# Reshaping a minibinder against a glutaredoxin-like protein

The target was a glutaredoxin-like protein from Debaryomycetaceae.

Target sequence: MLASFKPLVKSTPLLVRRLSTGTPVSQKLELTFFTKATCMLCTNARGVLLDTLKDDSMKDKDLNLKIVDIMKPENSEAFDAYCFDVPVLHVDRSNQTKPVKFMHYFYNEKLLEEFNKE

Starting minibinder: NEKYKEIFEIIFLYFYRLAIKEGDEEKIRKLEIMKKNFYDDVDKLSEEELDKLIIKMYKKMERILEGIQ

A model of the two together, with the target as the first chain:
Amino acid sequence: MLASFKPLVKSTPLLVRRLSTGTPVSQKLELTFFTKATCMLCTNARGVLLDTLKDDSMKDKDLNLKIVDIMKPENSEAFDAYCFDVPVLHVDRSNQTKPVKFMHYFYNEKLLEEFNKE
Amino acid sequence: NEKYKEIFEIIFLYFYRLAIKEGDEEKIRKLEIMKKNFYDDVDKLSEEELDKLIIKMYKKMERILEGIQ
Repeated sequence: MLASFKPLVKSTPLLVRRLSTGTPVSQKLELTFFTKATCMLCTNARGVLLDTLKDDSMKDKDLNLKIVDIMKPENSEAFDAYCFDVPVLHVDRSNQTKPVKFMHYFYNEKLLEEFNKE
Repeated sequence: NEKYKEIFEIIFLYFYRLAIKEGDEEKIRKLEIMKKNFYDDVDKLSEEELDKLIIKMYKKMERILEGIQ
């Protein structure tokens, strides 16, 4: 495989990074942040998350962020799941059967590493 | 809601001392997070809600100490 790729650059002196390989069908990031208003750890985690999403590598990413306040009556399932665990972030992709979870303390570098995974 | 805080502290200290004795940092961290989350809510929930929360809390602390996620 690698050998066949070297000849392919002959018509384009500039090696075209397979920018196209991920771009037209890049997996959409579905982010769900579970929080509550009075949670100091949640406030800190939210700040880290939002700052992470401002990184240059995230600028053109196809992503959706949903914020779930577990204390709202319509979110009782989230309350049952995470009432003792917020802050929690789910990272879902179409090529994953279960979310990647971040809990309790968030770090910019760790979030970026996950968000930029293939 | 001093009653619920007292109930919480009795149950919490029992499991916390077990986690400390084991030296299991993951269990200790999980219990400490539960404490923070409880105190965020204790003065904001109704007695009916707190009754249910205490039961959920006890069961979760048991699972944490047993090594069940």

Every structure and binding outcome here came from prediction, and none was measured.

## Helix 2 and the target's loops

The first mutant was N37D. On binder helix 2, N37 hydrogen-bonded to target K36 and to the backbone of target F84 and V86, while resting against C83 and F84. With aspartate there, the binder ended up with far worse predicted binding than the starting design, which remained the incumbent. No reliable pose emerged. Aspartate lacks asparagine's hydrogen-bond donor, and its charge probably sat poorly beside backbone carbonyls.

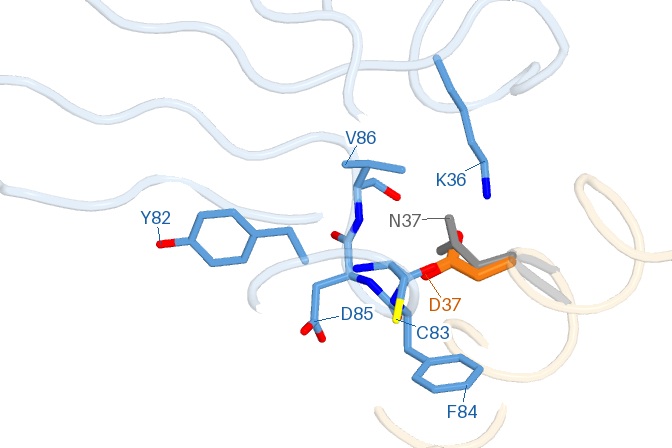
N37D laid onto the incumbent's pose near target K36, F84 and V86, with the old side chain gray, the new one orange and target residues blue. In every panel, a dashed line is a polar contact in that particular model; a bond that most other predictions lack is treated as absent in the text.

I33D altered the preceding helical turn, where isoleucine lay against target H104 and Y105. The prediction classed it as strongly affinity-reducing, and the complex could not be modelled with confidence. A carboxylate is costly to strip of water, so it was probably a poor substitute for a hydrocarbon against these rings.

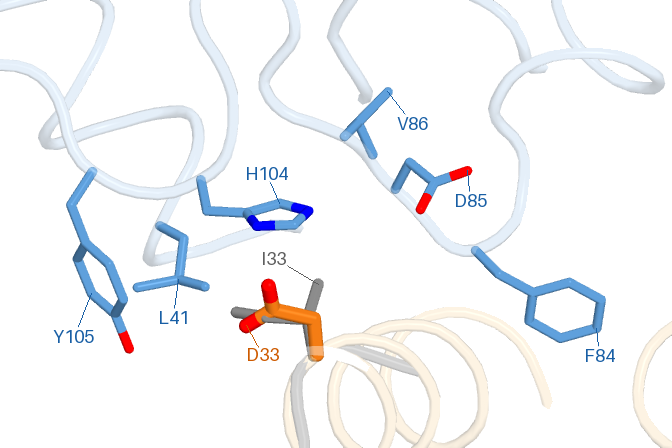
I33D overlaid on the incumbent's pose beside target L41, H104 and Y105.

## Helices 2 and 3 across the binding face

I33M+L53V combined a change at that site with one on helix 3, where L53 touched target F79, C83 and F84. Together, the mutations were predicted to disfavor binding. M33 kept isoleucine's partners and added target L41, while V53 no longer reached C83. The shorter valine may have left a gap, although methionine's flexibility could also have carried a cost.

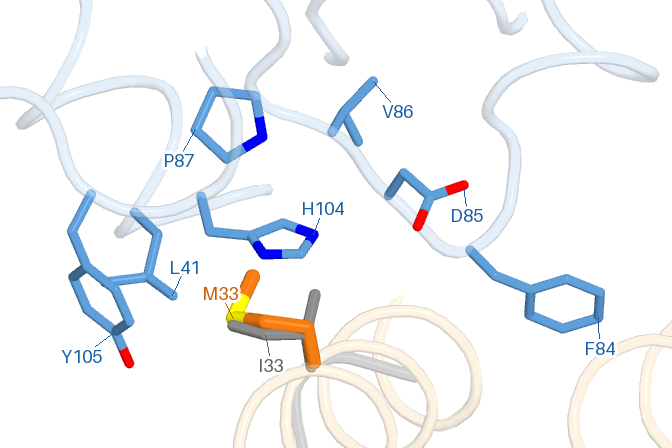
I33M among target L41, H104 and Y105.

Next came D40Q+M57L. Binder D40, on helix 2, formed a salt bridge with target K36 and touched T38; M57, on helix 3, leaned on target F84. The pair probably left the binder holding less tightly, according to the prediction, and its placement was uncertain. Neutral glutamine cannot form a salt bridge, a plausible cause, but the leucine's effect was not separated out.

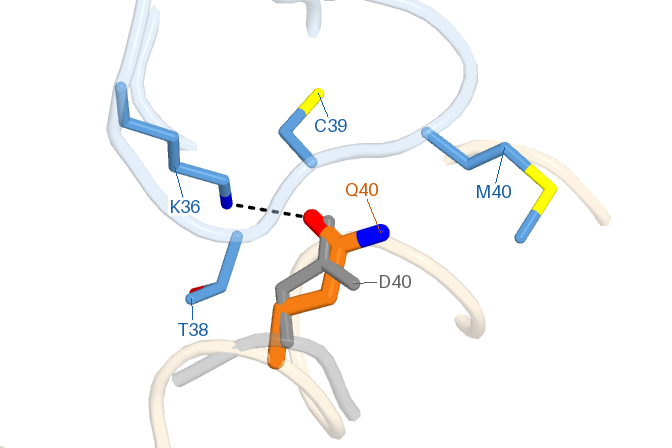
D40Q near target K36, T38 and C39.

I33M+D40S again changed the isoleucine against target H104 and Y105 and the aspartate paired with target K36. Carrying both, the binder was expected to attach far less firmly, and it had no dependable pose. Serine is short and uncharged, so the missing salt bridge was again a suspect, possibly compounded by M33.

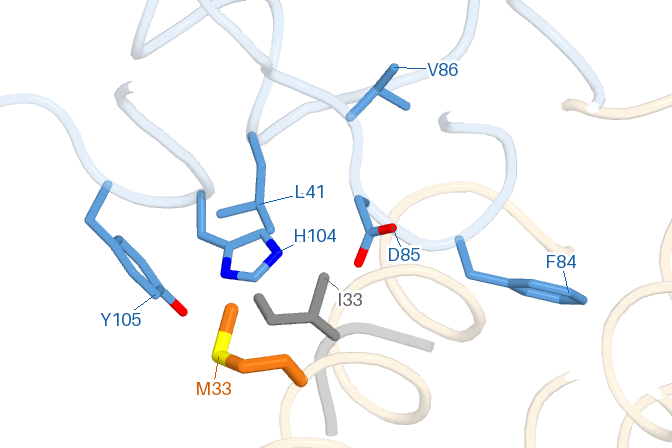
I33M beside target L41, H104 and Y105.

In L45V+L53A+K56E, the binder's loop residue L45 had only grazed target M71, L53 had covered target F79, C83 and F84, and K56 on helix 3 had paired with target D80. Set against the incumbent, this mutant was far inferior in predicted binding, with no trustworthy pose. Alanine likely uncovered the hydrophobic patch, while glutamate would have repelled D80.

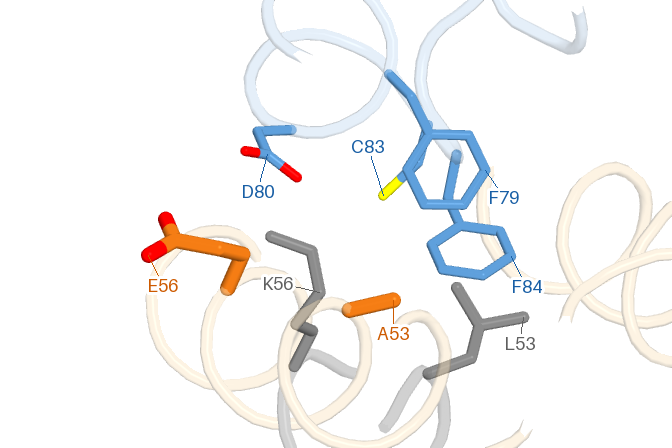
L53A and K56E facing target F79, D80, C83 and F84.

R29H+M34L+K60L involved both helices. On helix 2, R29 hydrogen-bonded to target H104 and M34 touched target F84; on helix 3, K60 lay along F84 and formed a salt bridge with target D85. The binder ended up with much worse computed binding and no settled position. Leucine could not have kept the D85 bridge, though any of the mutations might have contributed.

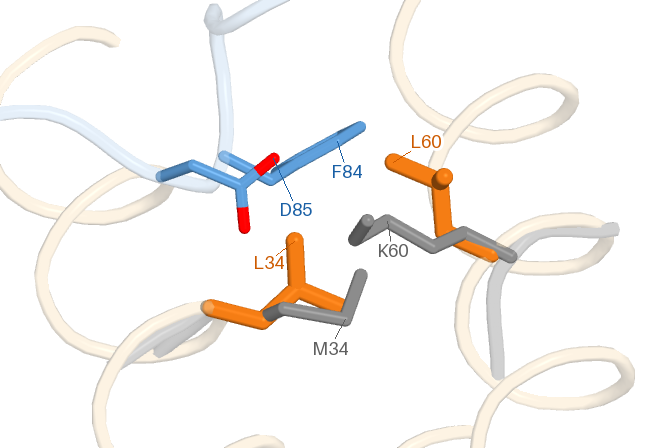
K60L and M34L overlaid on the incumbent's pose near target F84 and D85.

R29A+M34F+K60Q replaced the same neighbors of target H104, F84 and D85. Its predicted classification was strongly affinity-reducing, again without a credible pose. Like the previous mutant, it removed the positive charge facing D85 and arginine's hydrogen-bonding group. The rigid phenylalanine may also have crowded target F84.

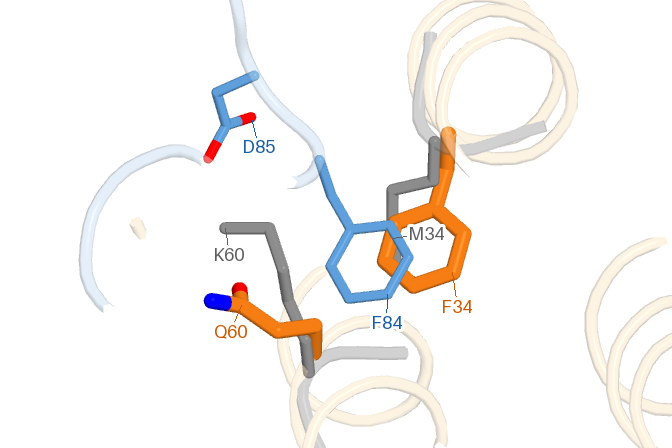
K60Q and M34F beside target F84 and D85.

## The charged side chains

D40I+D41E+K44R changed the end of helix 2, where both aspartates formed salt bridges with target K36 and binder K44 touched target T38. These mutations were predicted to disfavor binding heavily, and no convincing complex formed in the model. Isoleucine removed a charge, while the other substitutions kept theirs on longer side chains. This suggested that the cluster depended on charge, reach or both.

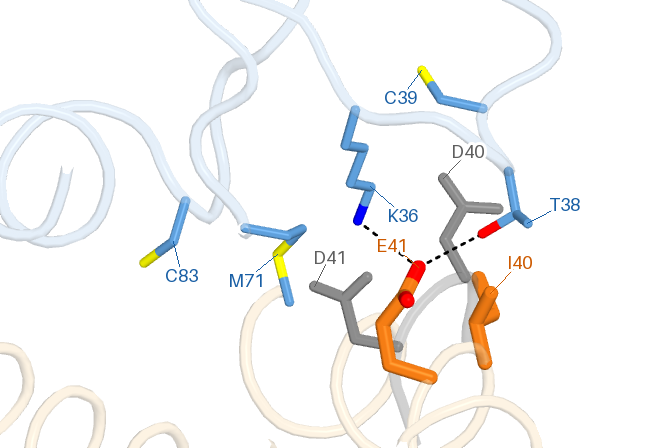
D41E and D40I around target K36 and T38.

K60R alone replaced the lysine that touched target F84 and paired with D85. By prediction, it probably left the binder holding about as tightly, and the incumbent stayed. Arginine preserved the salt bridge but gave up the F84 contact, suggesting that charge mattered more here than packing.

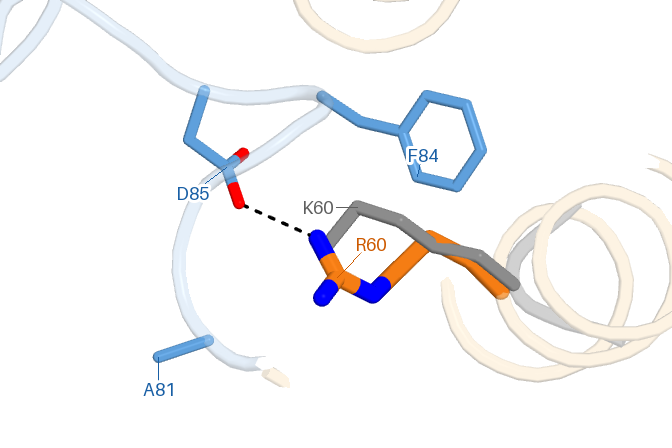
K60R near target A81, F84 and D85.

K36E+D41S+K60N changed the binder's own K36, which rested on target L41 from helix 2, along with D41 and K60, the partners of target K36 and D85. Carrying these, the binder was expected to attach much less firmly, and its pose was unresolved. Serine and asparagine could sustain neither salt bridge, and glutamate would have put a short, charged side chain beside a leucine.

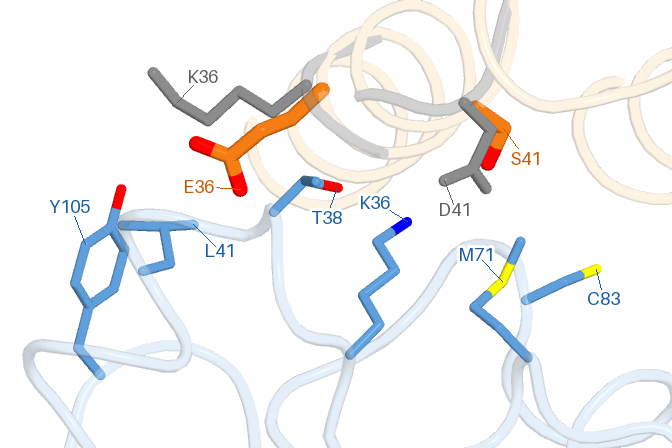
D41S and K36E overlaid on the incumbent's pose near target K36, T38 and L41.

## Around target F84 and L41

N37H+L53F replaced the asparagine bonded to target K36 and the F84 and V86 backbone, plus the leucine over target F79, C83 and F84. Compared with the incumbent, its predicted binding was superior, and it became the new incumbent.

H37 hydrogen-bonded to target K36 and the V86 backbone, and packed against both residues and F84. F53 kept leucine's partners. Elsewhere, binder I33 traded target Y105 for L41, binder K36 left L41, binder K44 hydrogen-bonded to target T38, and binder K56 packed against target D80. Unlike aspartate, histidine can donate a hydrogen bond and offers a ring for packing, which may have helped, but neither mutation was tested alone.

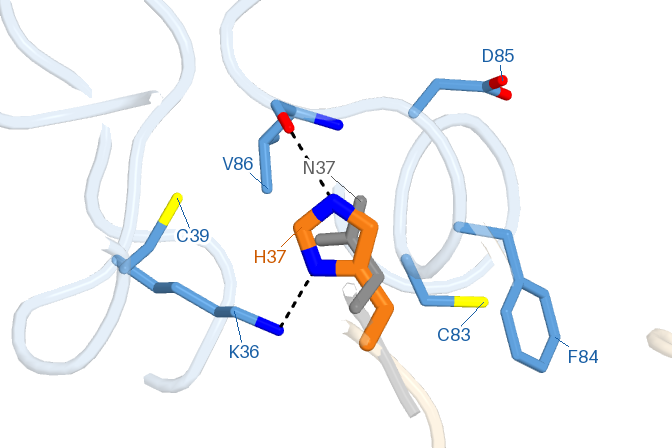
N37H among target K36, C83, F84 and V86.

K30L+K36M+F53L changed two helix 2 lysines that had no steady target contact in this incumbent, and restored leucine over target F79, C83 and F84. The binder ended up with far better predicted binding, so all three mutations were carried forward.

M36 settled against target L41, L30 brushed target H104, and L53 covered the same patch as phenylalanine. Binder K56 gained a hydrogen bond to the target D80 backbone and contacts with C83 and F84. Methionine plausibly suited L41 by offering lysine's reach without its charge, although the credit could not be divided. The result also showed that the design did not need F53.

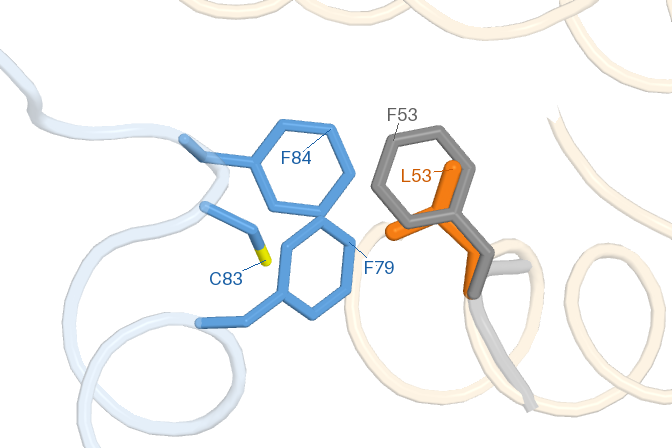
F53L against target F79, C83 and F84.

## Around target K36

H37N+D41I+E49Q replaced the histidine against target K36, F84 and V86, the aspartate that paired with K36 and touched target M71, and a helix 3 glutamate with no lasting contact. The prediction classed it as roughly affinity-neutral, and it was not kept.

N37 recovered its original hydrogen bonds, while Q49 stayed clear of the target. I41 lost the salt bridge but packed against target K36, M71 and F79. Binder F38, K44 and L45 gained contacts with target F84, M71 and F79, respectively. The added packing may have offset the lost charge pair.

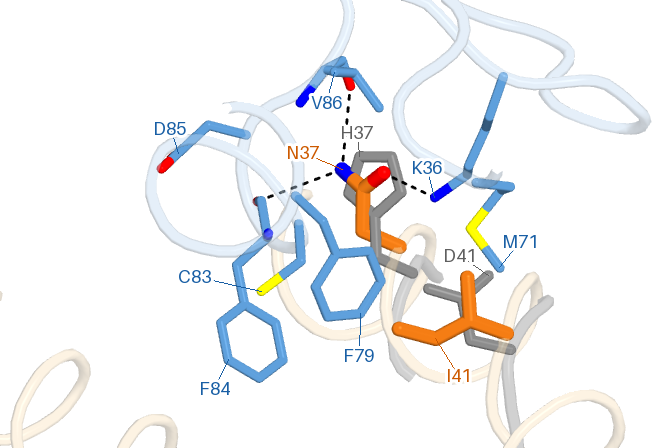
H37N and D41I near target K36, M71, F79 and F84.

D40E lengthened the aspartate that touched target T38 and paired with target K36. This single mutation was predicted to disfavor binding. E40 kept the salt bridge but left T38, reaching target C39 and the M40 backbone instead. On the other helix, binder K56 lost its hydrogen bond to the target D80 backbone and its contacts with C83 and F84. The extra methylene may have shifted the whole binder, so retaining the charge was apparently not enough.

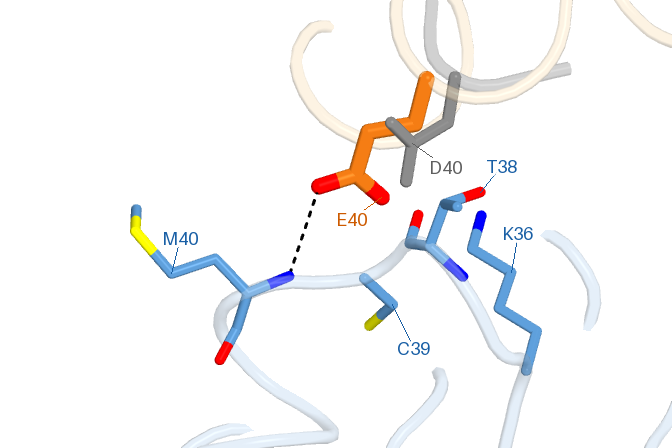
D40E beside target K36, T38, C39 and M40.

R29E+F38Y+D40E changed that aspartate again, together with R29, which by then had no steady contact, and F38, a helix 2 residue that skimmed target F84. Probably, the prediction indicated, this left the binder holding less tightly. E29 hydrogen-bonded to and touched target Y105, Y38 packed against F84, and E40 kept only the salt bridge. The new contacts evidently did not make up for D40E, which had been unfavorable alone.

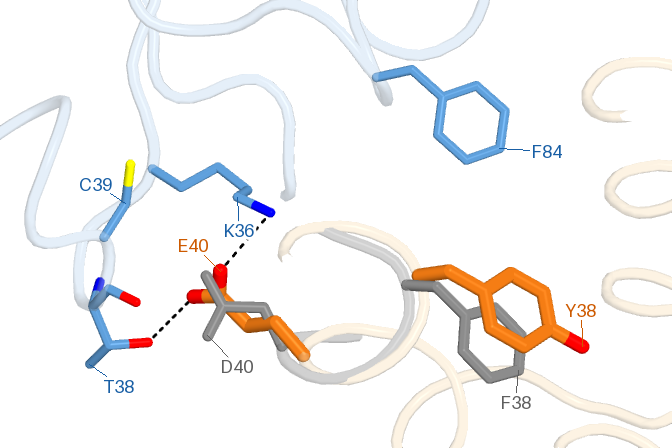
D40E and F38Y near target K36, T38 and F84.

## Helix 3 beside target F84

M57G removed the methionine side chain that leaned on target F84. Carrying it, the binder was expected to attach more firmly, and this mutant became the incumbent. G57 made only glancing contact with F84. The contacts did not explain the gain, particularly since glycine usually destabilizes helices. Relief of crowding was one untested possibility.

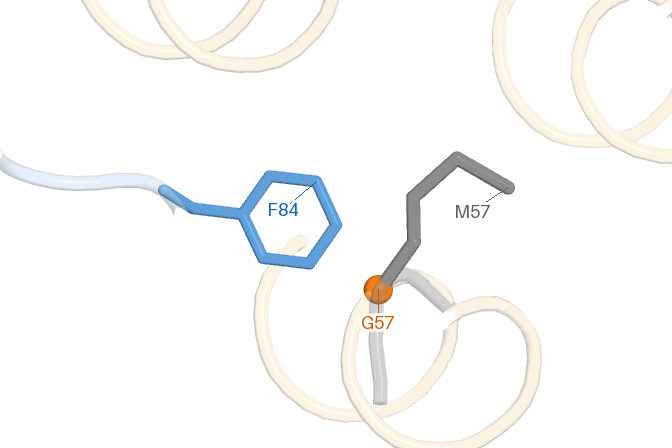
M57G next to target F84.

## What the predictions favored at this interface

The best design was K30L+K36M+N37H+M57G relative to the start. Its predicted binding was far better, and its interface was modelled with confidence.

Final sequence: NEKYKEIFEIIFLYFYRLAIKEGDEEKIRLLEIMKMHFYDDVDKLSEEELDKLIIKGYKKMERILEGIQ

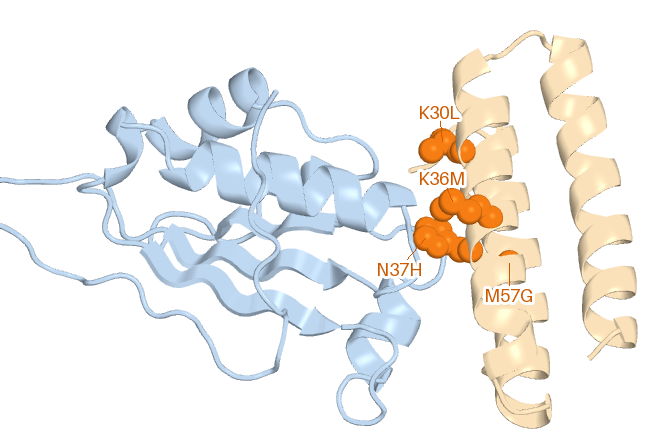
The whole final complex, with the target pale blue, the binder pale orange and side chains that differ from the start shown as orange spheres.

The predictions favored hydrophobic cover for two target patches: binder I33 and M36 over target L41, with I33 also reaching H104, and binder M34 and L53 around target F84, with L53 extending to F79 and C83. Position 53 accepted leucine or phenylalanine, whereas mutants with smaller residues there fared worse. At position 57, glycine was preferred to methionine.

Polar contacts surrounded this packing. Binder position 37 suited histidine or asparagine, both able to hydrogen-bond to target K36 and the V86 backbone. Target K36 was best served by a short aspartate at binder position 40, while position 41 could hold aspartate or, in one combination, isoleucine. Target D80 faced binder K56, and target D85 accepted lysine or arginine at binder position 60.

The clearest changes to avoid were aspartate at binder position 33 or 37 and glutamate at 40. Mutants that removed the positive charge at 56 or 60 also had much weaker predicted binding, though always alongside other mutations.